The target was a bacterial HEPN domain-containing protein.

Target sequence: MKDEYREIAIEWLNKANSDLNFAKASFEEFDDFYSQMCILSHDAVEKYLKAYIVSCGVKPERIHDLVALLNECARLSTNPTDFKNQEEGCRKLNRYYTPLKYPSHYPIVTKEQAKEAIDTAVHISKFIKEQIGV

Starting antibody Fv, numbered sequentially along each chain: VH: QVQLVQSGAEVKKPGSSVKVSCKASGGDFSVYAYSWVRQAPGQGLEYLGYIALAYGTTNYNEKFKGRVTITADKSTSTAYMELSSLRSEDTAVYYCARSLLFPPLPVLLLGVWGQGTMVTVSS VL: DVVMTQSPLSLPVTLGQPASISCRSSQSLLLGNGDSFSNWFQQRPGQSPRRLIYKGSIRSSGVPDRFSGSGSGTDFTLKISRVEAEDVGVYYCMQSLQVPPTFGQGTKLEIK

In silico complex, binder last:
Amino acid sequence: MKDEYREIAIEWLNKANSDLNFAKASFEEFDDFYSQMCILSHDAVEKYLKAYIVSCGVKPERIHDLVALLNECARLSTNPTDFKNQEEGCRKLNRYYTPLKYPSHYPIVTKEQAKEAIDTAVHISKFIKEQIGV
Amino acid sequence: QVQLVQSGAEVKKPGSSVKVSCKASGGDFSVYAYSWVRQAPGQGLEYLGYIALAYGTTNYNEKFKGRVTITADKSTSTAYMELSSLRSEDTAVYYCARSLLFPPLPVLLLGVWGQGTMVTVSS
Amino acid sequence: DVVMTQSPLSLPVTLGQPASISCRSSQSLLLGNGDSFSNWFQQRPGQSPRRLIYKGSIRSSGVPDRFSGSGSGTDFTLKISRVEAEDVGVYYCMQSLQVPPTFGQGTKLEIK
Repeated sequence: MKDEYREIAIEWLNKANSDLNFAKASFEEFDDFYSQMCILSHDAVEKYLKAYIVSCGVKPERIHDLVALLNECARLSTNPTDFKNQEEGCRKLNRYYTPLKYPSHYPIVTKEQAKEAIDTAVHISKFIKEQIGV
Repeated sequence: QVQLVQSGAEVKKPGSSVKVSCKASGGDFSVYAYSWVRQAPGQGLEYLGYIALAYGTTNYNEKFKGRVTITADKSTSTAYMELSSLRSEDTAVYYCARSLLFPPLPVLLLGVWGQGTMVTVSS
Repeated sequence: DVVMTQSPLSLPVTLGQPASISCRSSQSLLLGNGDSFSNWFQQRPGQSPRRLIYKGSIRSSGVPDRFSGSGSGTDFTLKISRVEAEDVGVYYCMQSLQVPPTFGQGTKLEIK
């Protein structure tokens, strides 16, 4: 991986980590904000997947569909089956995308759904970091 | 286990400056906003400002007319508040407190507080 | 700035009895979704403030269930169902909707 692509991928990873760490910290502190935790988990995984695409020297598409981004990762990878194994997690998180970031448009979610979303994003974070080599 | 540990008490002369530190342990230092709140003897709580590391921004209470500067050092997980041109009415306990800031609303809930730092300004 | 006005400022209470503290904001603290951004803090003698209640009614972790918050809009109440000796201190309401956050004057709770 060229140094140029690595630096840009690290920028994407840092932004993804920020979203995920907000979700994790808020889950530990609050008995509320579960919709925001799910939204952050989706947005973190979007950035993790785009970080992988950038690490391959490709400009990621401006899309929010995690399964579509995952399929692009698989096409660029020497391990496409490993990426395809992440599809169910990406499908679950896809329901939490909201183009309007106002509280009135947040999905109604449970504490258990927020926990699952965070755990899924943590799993995909570890997977992507391993694939990039960081 | 999250803790905010502040620097020790200070005695200062009018016209000088004080810099109080607030060292965070536990959690990711960079996802929080670090606020400063003071309490004069026998008085209520007064907000000074915050630094939000995720956004790289600071916000100051206009009451202090540019006398307050709030900074942070990620490498030591430490937030700082510096108050300049000290007056006797600046004698107070200075607290740091932290909040998560959820986009898009900067909601400061002050969930964890430091132990406080007494600053005494006297001739 | 949003002004927070507490009542009473001094509250002597008999052990085991209920206590109630009121707070009024100069502006509505409601968001469009109906959430209220009033908060309550306790400061025991010689200690830092501790958050008890956030978003009007949600207890912070480790806060006993004898503490409850209620109200919306501009009128908020903190209740203690049975006062214990450890509850002595000053109680502050705070608004968290607008920057800067602002505090009420404090209510000193004492055991009589």

Nothing was measured in the lab: every structure and every effect on binding was a computed prediction.

## Candidate 1: light I58H

The light I58H variant was predicted to bind about as strongly as its parent, the starting design. Light Ile58, in CDR-L2, rested against target Asp32. Histidine kept that contact and added a hydrogen bond to the same residue, perhaps gaining little because it merely replaced a bond to water. The mutation was not kept.

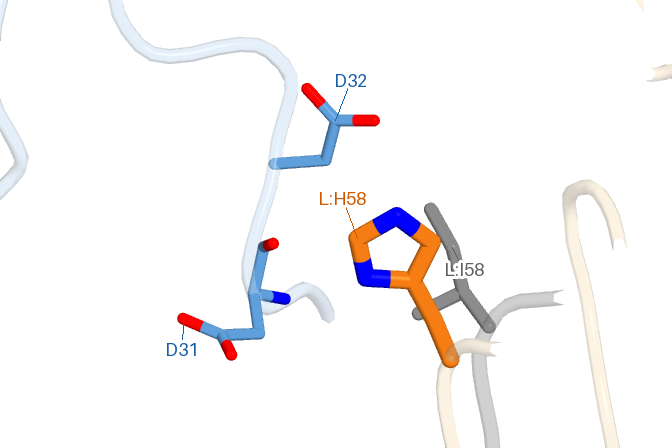
Light I58H beside target Asp31 and Asp32, with the old side chain gray, the new one orange and target residues blue. Only one of the repeated predictions is pictured each time, with dashes for its possible hydrogen bonds; the text counts only contacts that most of the models share.

## Candidate 2: heavy V31I

With heavy V31I, predicted affinity improved greatly. Valine at this CDR-H1 position lay against target Asn21 and Phe22, as did isoleucine. Elsewhere, heavy Phe102 gained contact with target Phe22 while heavy Ala54 lost it. The extra carbon may have filled the space more snugly, although the contacts alone did not explain so large a gain. This candidate became the parent.

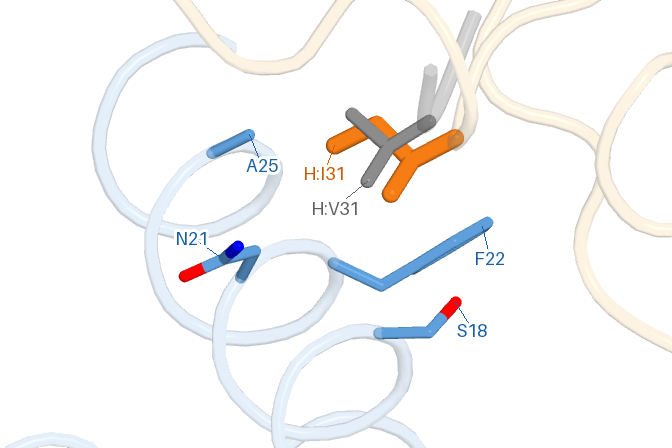
Heavy V31I with target Ser18, Asn21, Phe22 and Ala25.

## Candidate 3: heavy P104G

What heavy P104G did was strengthen predicted binding. The CDR-H3 proline had leaned on target Pro103, whereas glycine only grazed target Lys101 and Pro103. However, heavy Leu105 and light Tyr54 both picked up contact with target Phe33. Removing the proline ring plausibly freed the loop to settle better around that aromatic side chain. The mutation was carried forward.

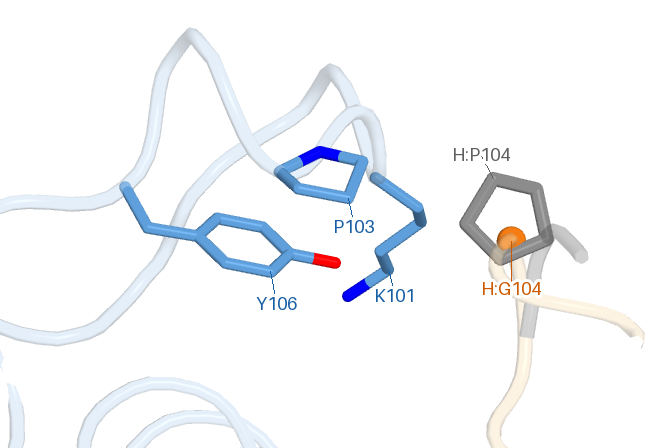
Heavy P104G with target Lys101, Pro103 and Tyr106.

## Candidate 4: heavy L109V

Heavy L109V, modelled against the target, showed a loss in affinity. Leucine at this CDR-H3 position spanned target Phe30 and Phe33, while the shorter valine reached only Phe30. Hydrophobic character was apparently not enough without the length to cover both rings. The parent kept its leucine.

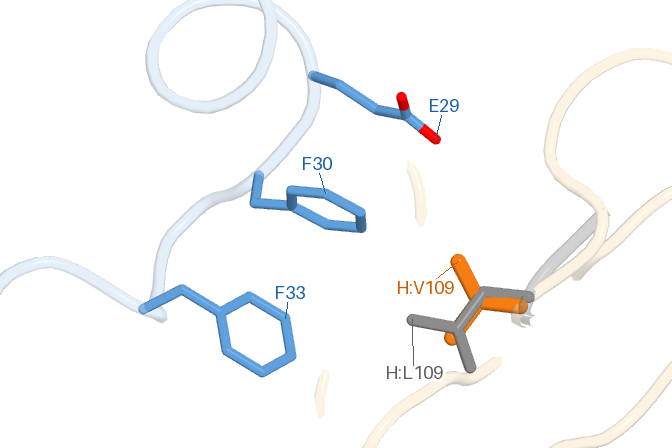
Heavy L109V with target Glu29, Phe30 and Phe33.

## Candidate 5: heavy D28E and L109G

The variant with heavy D28E and L109G was predicted to bind worse, and was dropped. In CDR-H1, glutamate touched and hydrogen-bonded to target Asn21 just as aspartate had. Glycine at heavy 109 gave up target Phe30 and Phe33, although heavy Leu108 gained contact with Phe33. Given the valine result, the missing leucine side chain was the likelier cause, but neither mutation was tested alone.

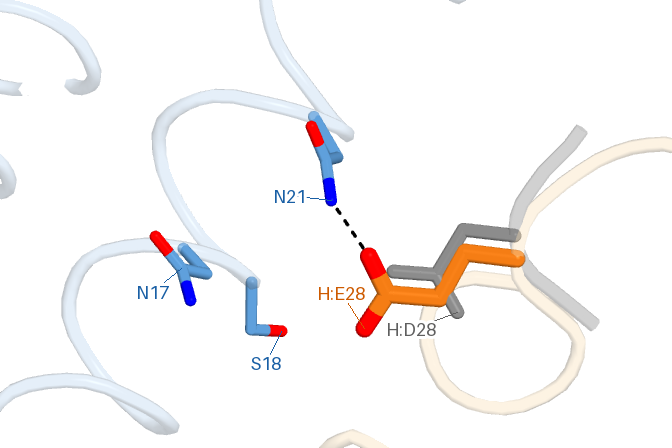
Heavy D28E with target Asn17, Ser18 and Asn21.

## Candidate 6: heavy A52S and L100F

Together, heavy A52S and L100F were unfavorable for predicted binding. Heavy position 52, in CDR-H2, made no lasting target contact as either alanine or serine. Heavy Leu100, in CDR-H3, sat on a helical surface formed by target Phe22, Ala25 and Ser26, and also reached Phe30. Phenylalanine kept these partners and added target Glu29, while heavy Pro103 met target Leu40. This pair alone could not show which mutation was responsible, and neither was kept.

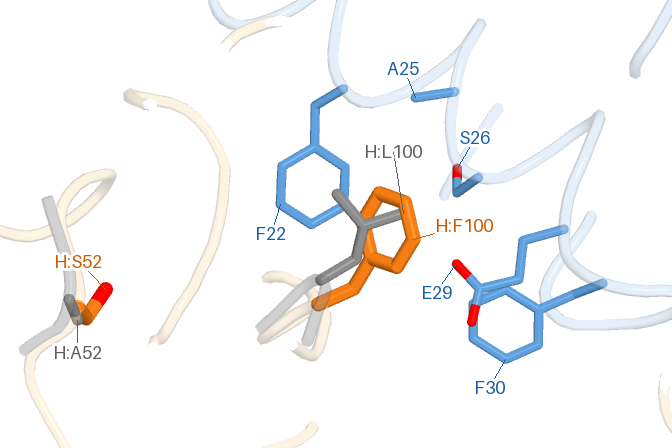
Heavy L100F and A52S with target Phe22, Ala25, Ser26, Glu29 and Phe30.

## Candidate 7: heavy L100F

Assessed alone, heavy L100F was predicted to bind less strongly than the parent, so the serine was not needed to produce a loss. The ring again added target Glu29 to the leucine's partners, heavy Pro103 again met target Leu40, and heavy Arg98 formed a salt bridge with Glu29. The added contacts did not explain the decline. Possibly a broad, rigid ring fitted this surface less well than leucine, which stayed.

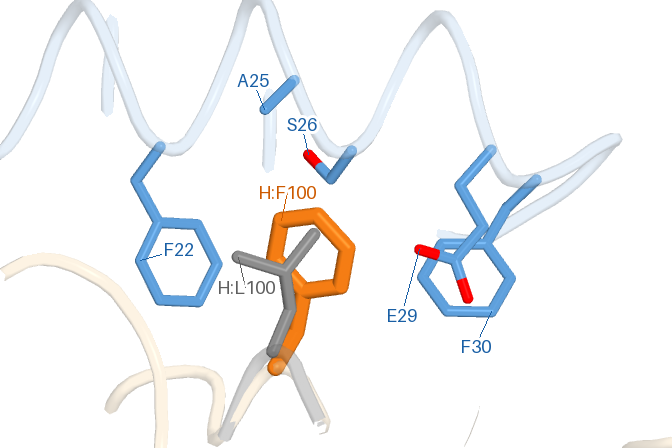
Heavy L100F with target Phe22, Ala25, Ser26, Glu29 and Phe30.

## Candidate 8: heavy P103L

With heavy P103L, predicted affinity was essentially maintained. This CDR-H3 proline only brushed target Phe22, Lys101 and Tyr106. Leucine settled against Lys101 and made a backbone hydrogen bond to Tyr106. Closer contact with these target loop residues seemed to offer little net benefit, and the proline was retained.

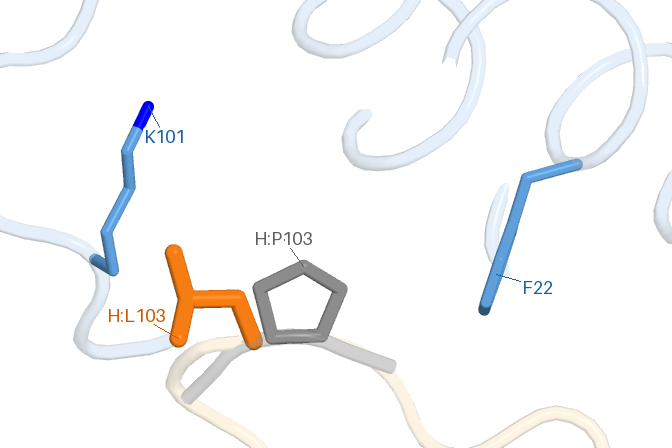
Heavy P103L with target Phe22 and Lys101.

## Candidate 9: light N33P

Light N33P left predicted binding much as it was. The CDR-L1 asparagine made glancing contact with target Pro103, and the new proline had no consistent contact at all. There was probably little to lose at this edge of the interface. The parent was unchanged.

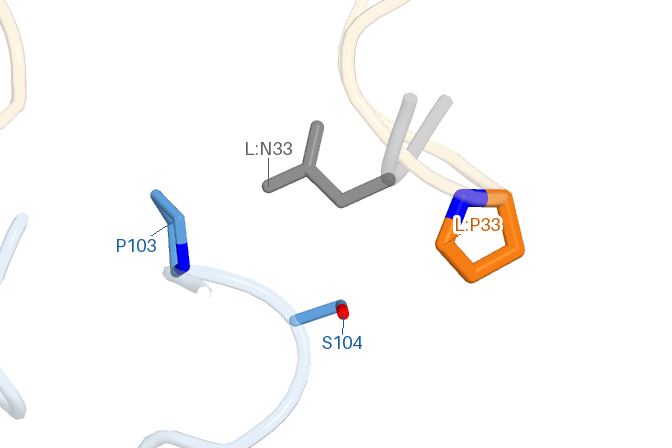
Light N33P with target Pro103 and Ser104.

## Candidate 10: light G32N

Light G32N, modelled against the target, showed no real change in affinity. Neither glycine nor asparagine at this CDR-L1 position engaged the target steadily, so the added amide apparently had no partner across the interface. It was not carried forward.

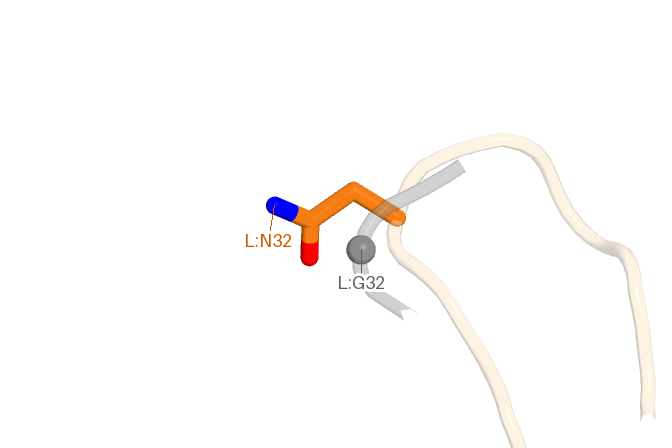
Light G32N, with no target residue near enough to be drawn.

## Candidate 11: heavy D28T

The heavy D28T variant brought neither a clear gain nor a clear loss in predicted binding. Aspartate had lain against target Asn21 and hydrogen-bonded to it, whereas threonine scarcely reached it. This suggested that neither the bond nor the negative charge contributed much. The parent kept aspartate.

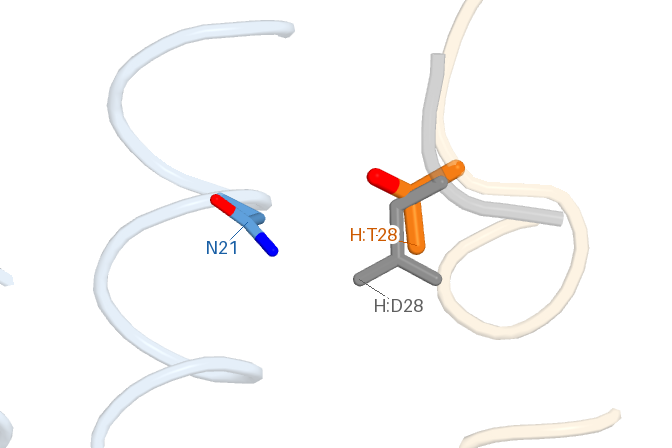
Heavy D28T with target Asn21.

## Candidate 12: light L31Y

Light L31Y was roughly neutral for predicted binding. Leucine at this CDR-L1 position skimmed target Pro103, and tyrosine made fuller contact with it. Aromatic rings often pair well with proline, but this contact may have been too peripheral to matter. The mutation was set aside.

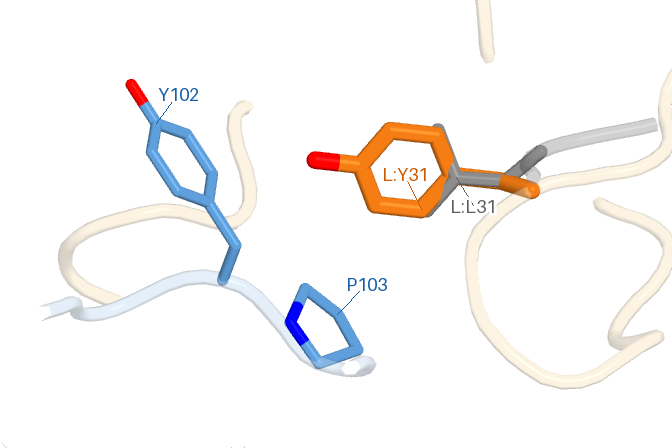
Light L31Y with target Tyr102 and Pro103.

## Candidate 13: heavy A54Y and L109F

The variant combining heavy A54Y and L109F was predicted to bind more strongly than the parent. Heavy Ala54, in CDR-H2, had no stable target contact in the parent. Tyrosine reached across to target Ser18 and Phe22 and hydrogen-bonded to Asp19. At heavy 109, phenylalanine spanned target Phe30 and Phe33 as leucine had, now offering them an aromatic surface. Either mutation or both could have supplied the gain, since they were never separated. Both were carried forward.

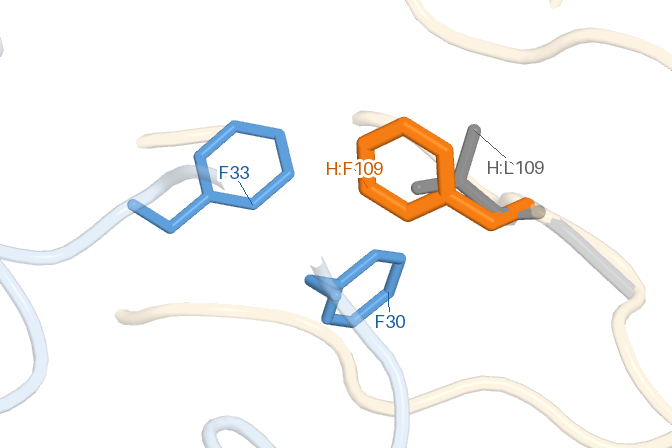
Heavy L109F with target Phe30 and Phe33.

## Candidate 14: light Y54S and I58T

With light Y54S and I58T, predicted affinity worsened. Light Tyr54, a framework residue, had lain against target Phe30 and Phe33 and hydrogen-bonded to the backbone of Asp31, while light Ile58 touched target Asp32. Neither smaller replacement held on to the target. Heavy Leu100 also lost target Phe30, and light Phe37 lost target Phe33. The tyrosine may have supported this whole cluster, although its share of the loss was not isolated. Both mutations were discarded.

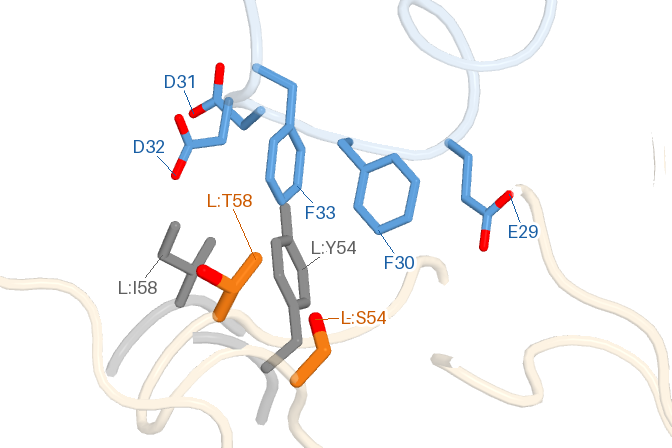
Light Y54S and I58T with target Glu29, Phe30, Asp31, Asp32 and Phe33.

## Candidate 15: heavy L100N

What heavy L100N did was sharply reduce predicted binding. Asparagine still touched target Phe22 and Phe30, but lost Ala25 and exchanged the leucine's packing against Ser26 for a hydrogen bond. Since the two side chains are similar in size, polarity was the likely problem: one hydrogen bond probably could not repay the cost of stripping water from an amide between two phenylalanines. Leucine was retained.

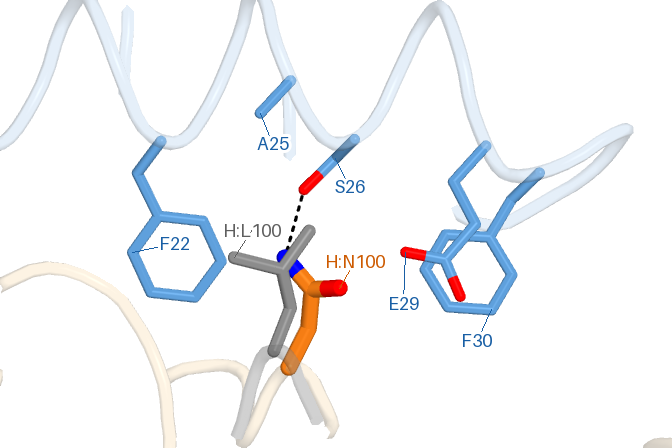
Heavy L100N with target Phe22, Ala25, Ser26, Glu29 and Phe30.

## The resulting design

The best design was candidate 13, carrying heavy V31I, A54Y, P104G and L109F with the original light chain. It was predicted to bind far better than the starting design, and its interface was modelled with confidence.

Final sequence: VH: QVQLVQSGAEVKKPGSSVKVSCKASGGDFSIYAYSWVRQAPGQGLEYLGYIALYYGTTNYNEKFKGRVTITADKSTSTAYMELSSLRSEDTAVYYCARSLLFPGLPVLFLGVWGQGTMVTVSS VL: DVVMTQSPLSLPVTLGQPASISCRSSQSLLLGNGDSFSNWFQQRPGQSPRRLIYKGSIRSSGVPDRFSGSGSGTDFTLKISRVEAEDVGVYYCMQSLQVPPTFGQGTKLEIK

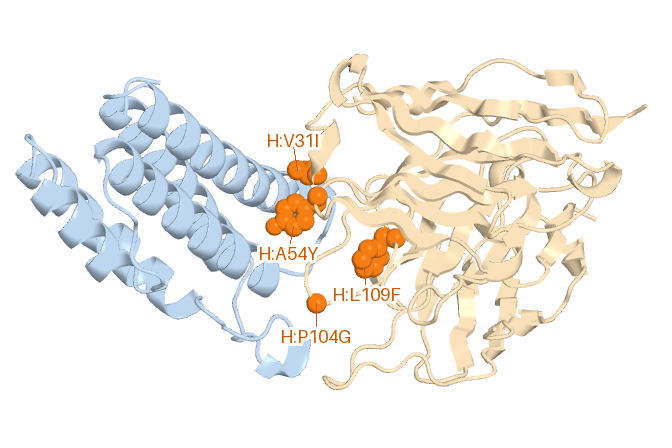
The final complex, with the target pale blue, the binder pale orange and side chains that differ from the start shown as orange spheres.

## What the predictions favored

The predictions favored well-fitted hydrophobic cover for target Phe22, Phe30 and Phe33. Heavy 100 did best as leucine, and heavy 31 strongly preferred isoleucine to valine. Heavy 109 appeared to need a side chain that reached both Phe30 and Phe33, as leucine and phenylalanine did. Heavy Phe102 touched all three rings in the final model, and heavy Leu105, light Phe37 and light Tyr54 completed the cluster. Glycine was preferred to proline at heavy 104, and tyrosine at heavy 54 was favored in combination with heavy Phe109.

Light Arg51 and Lys55 formed salt bridges with target Glu29 and Asp32, respectively, which suggested keeping positive charges there, although neither was varied. Adding a hydrogen bond at light 58, removing one at heavy 28 or altering light 31 to 33 made little predicted difference. The changes to avoid, by these predictions, were a polar or bulkier aromatic residue at heavy 100, a short side chain at heavy 109, and small polar replacements for light Tyr54 and Ile58 together.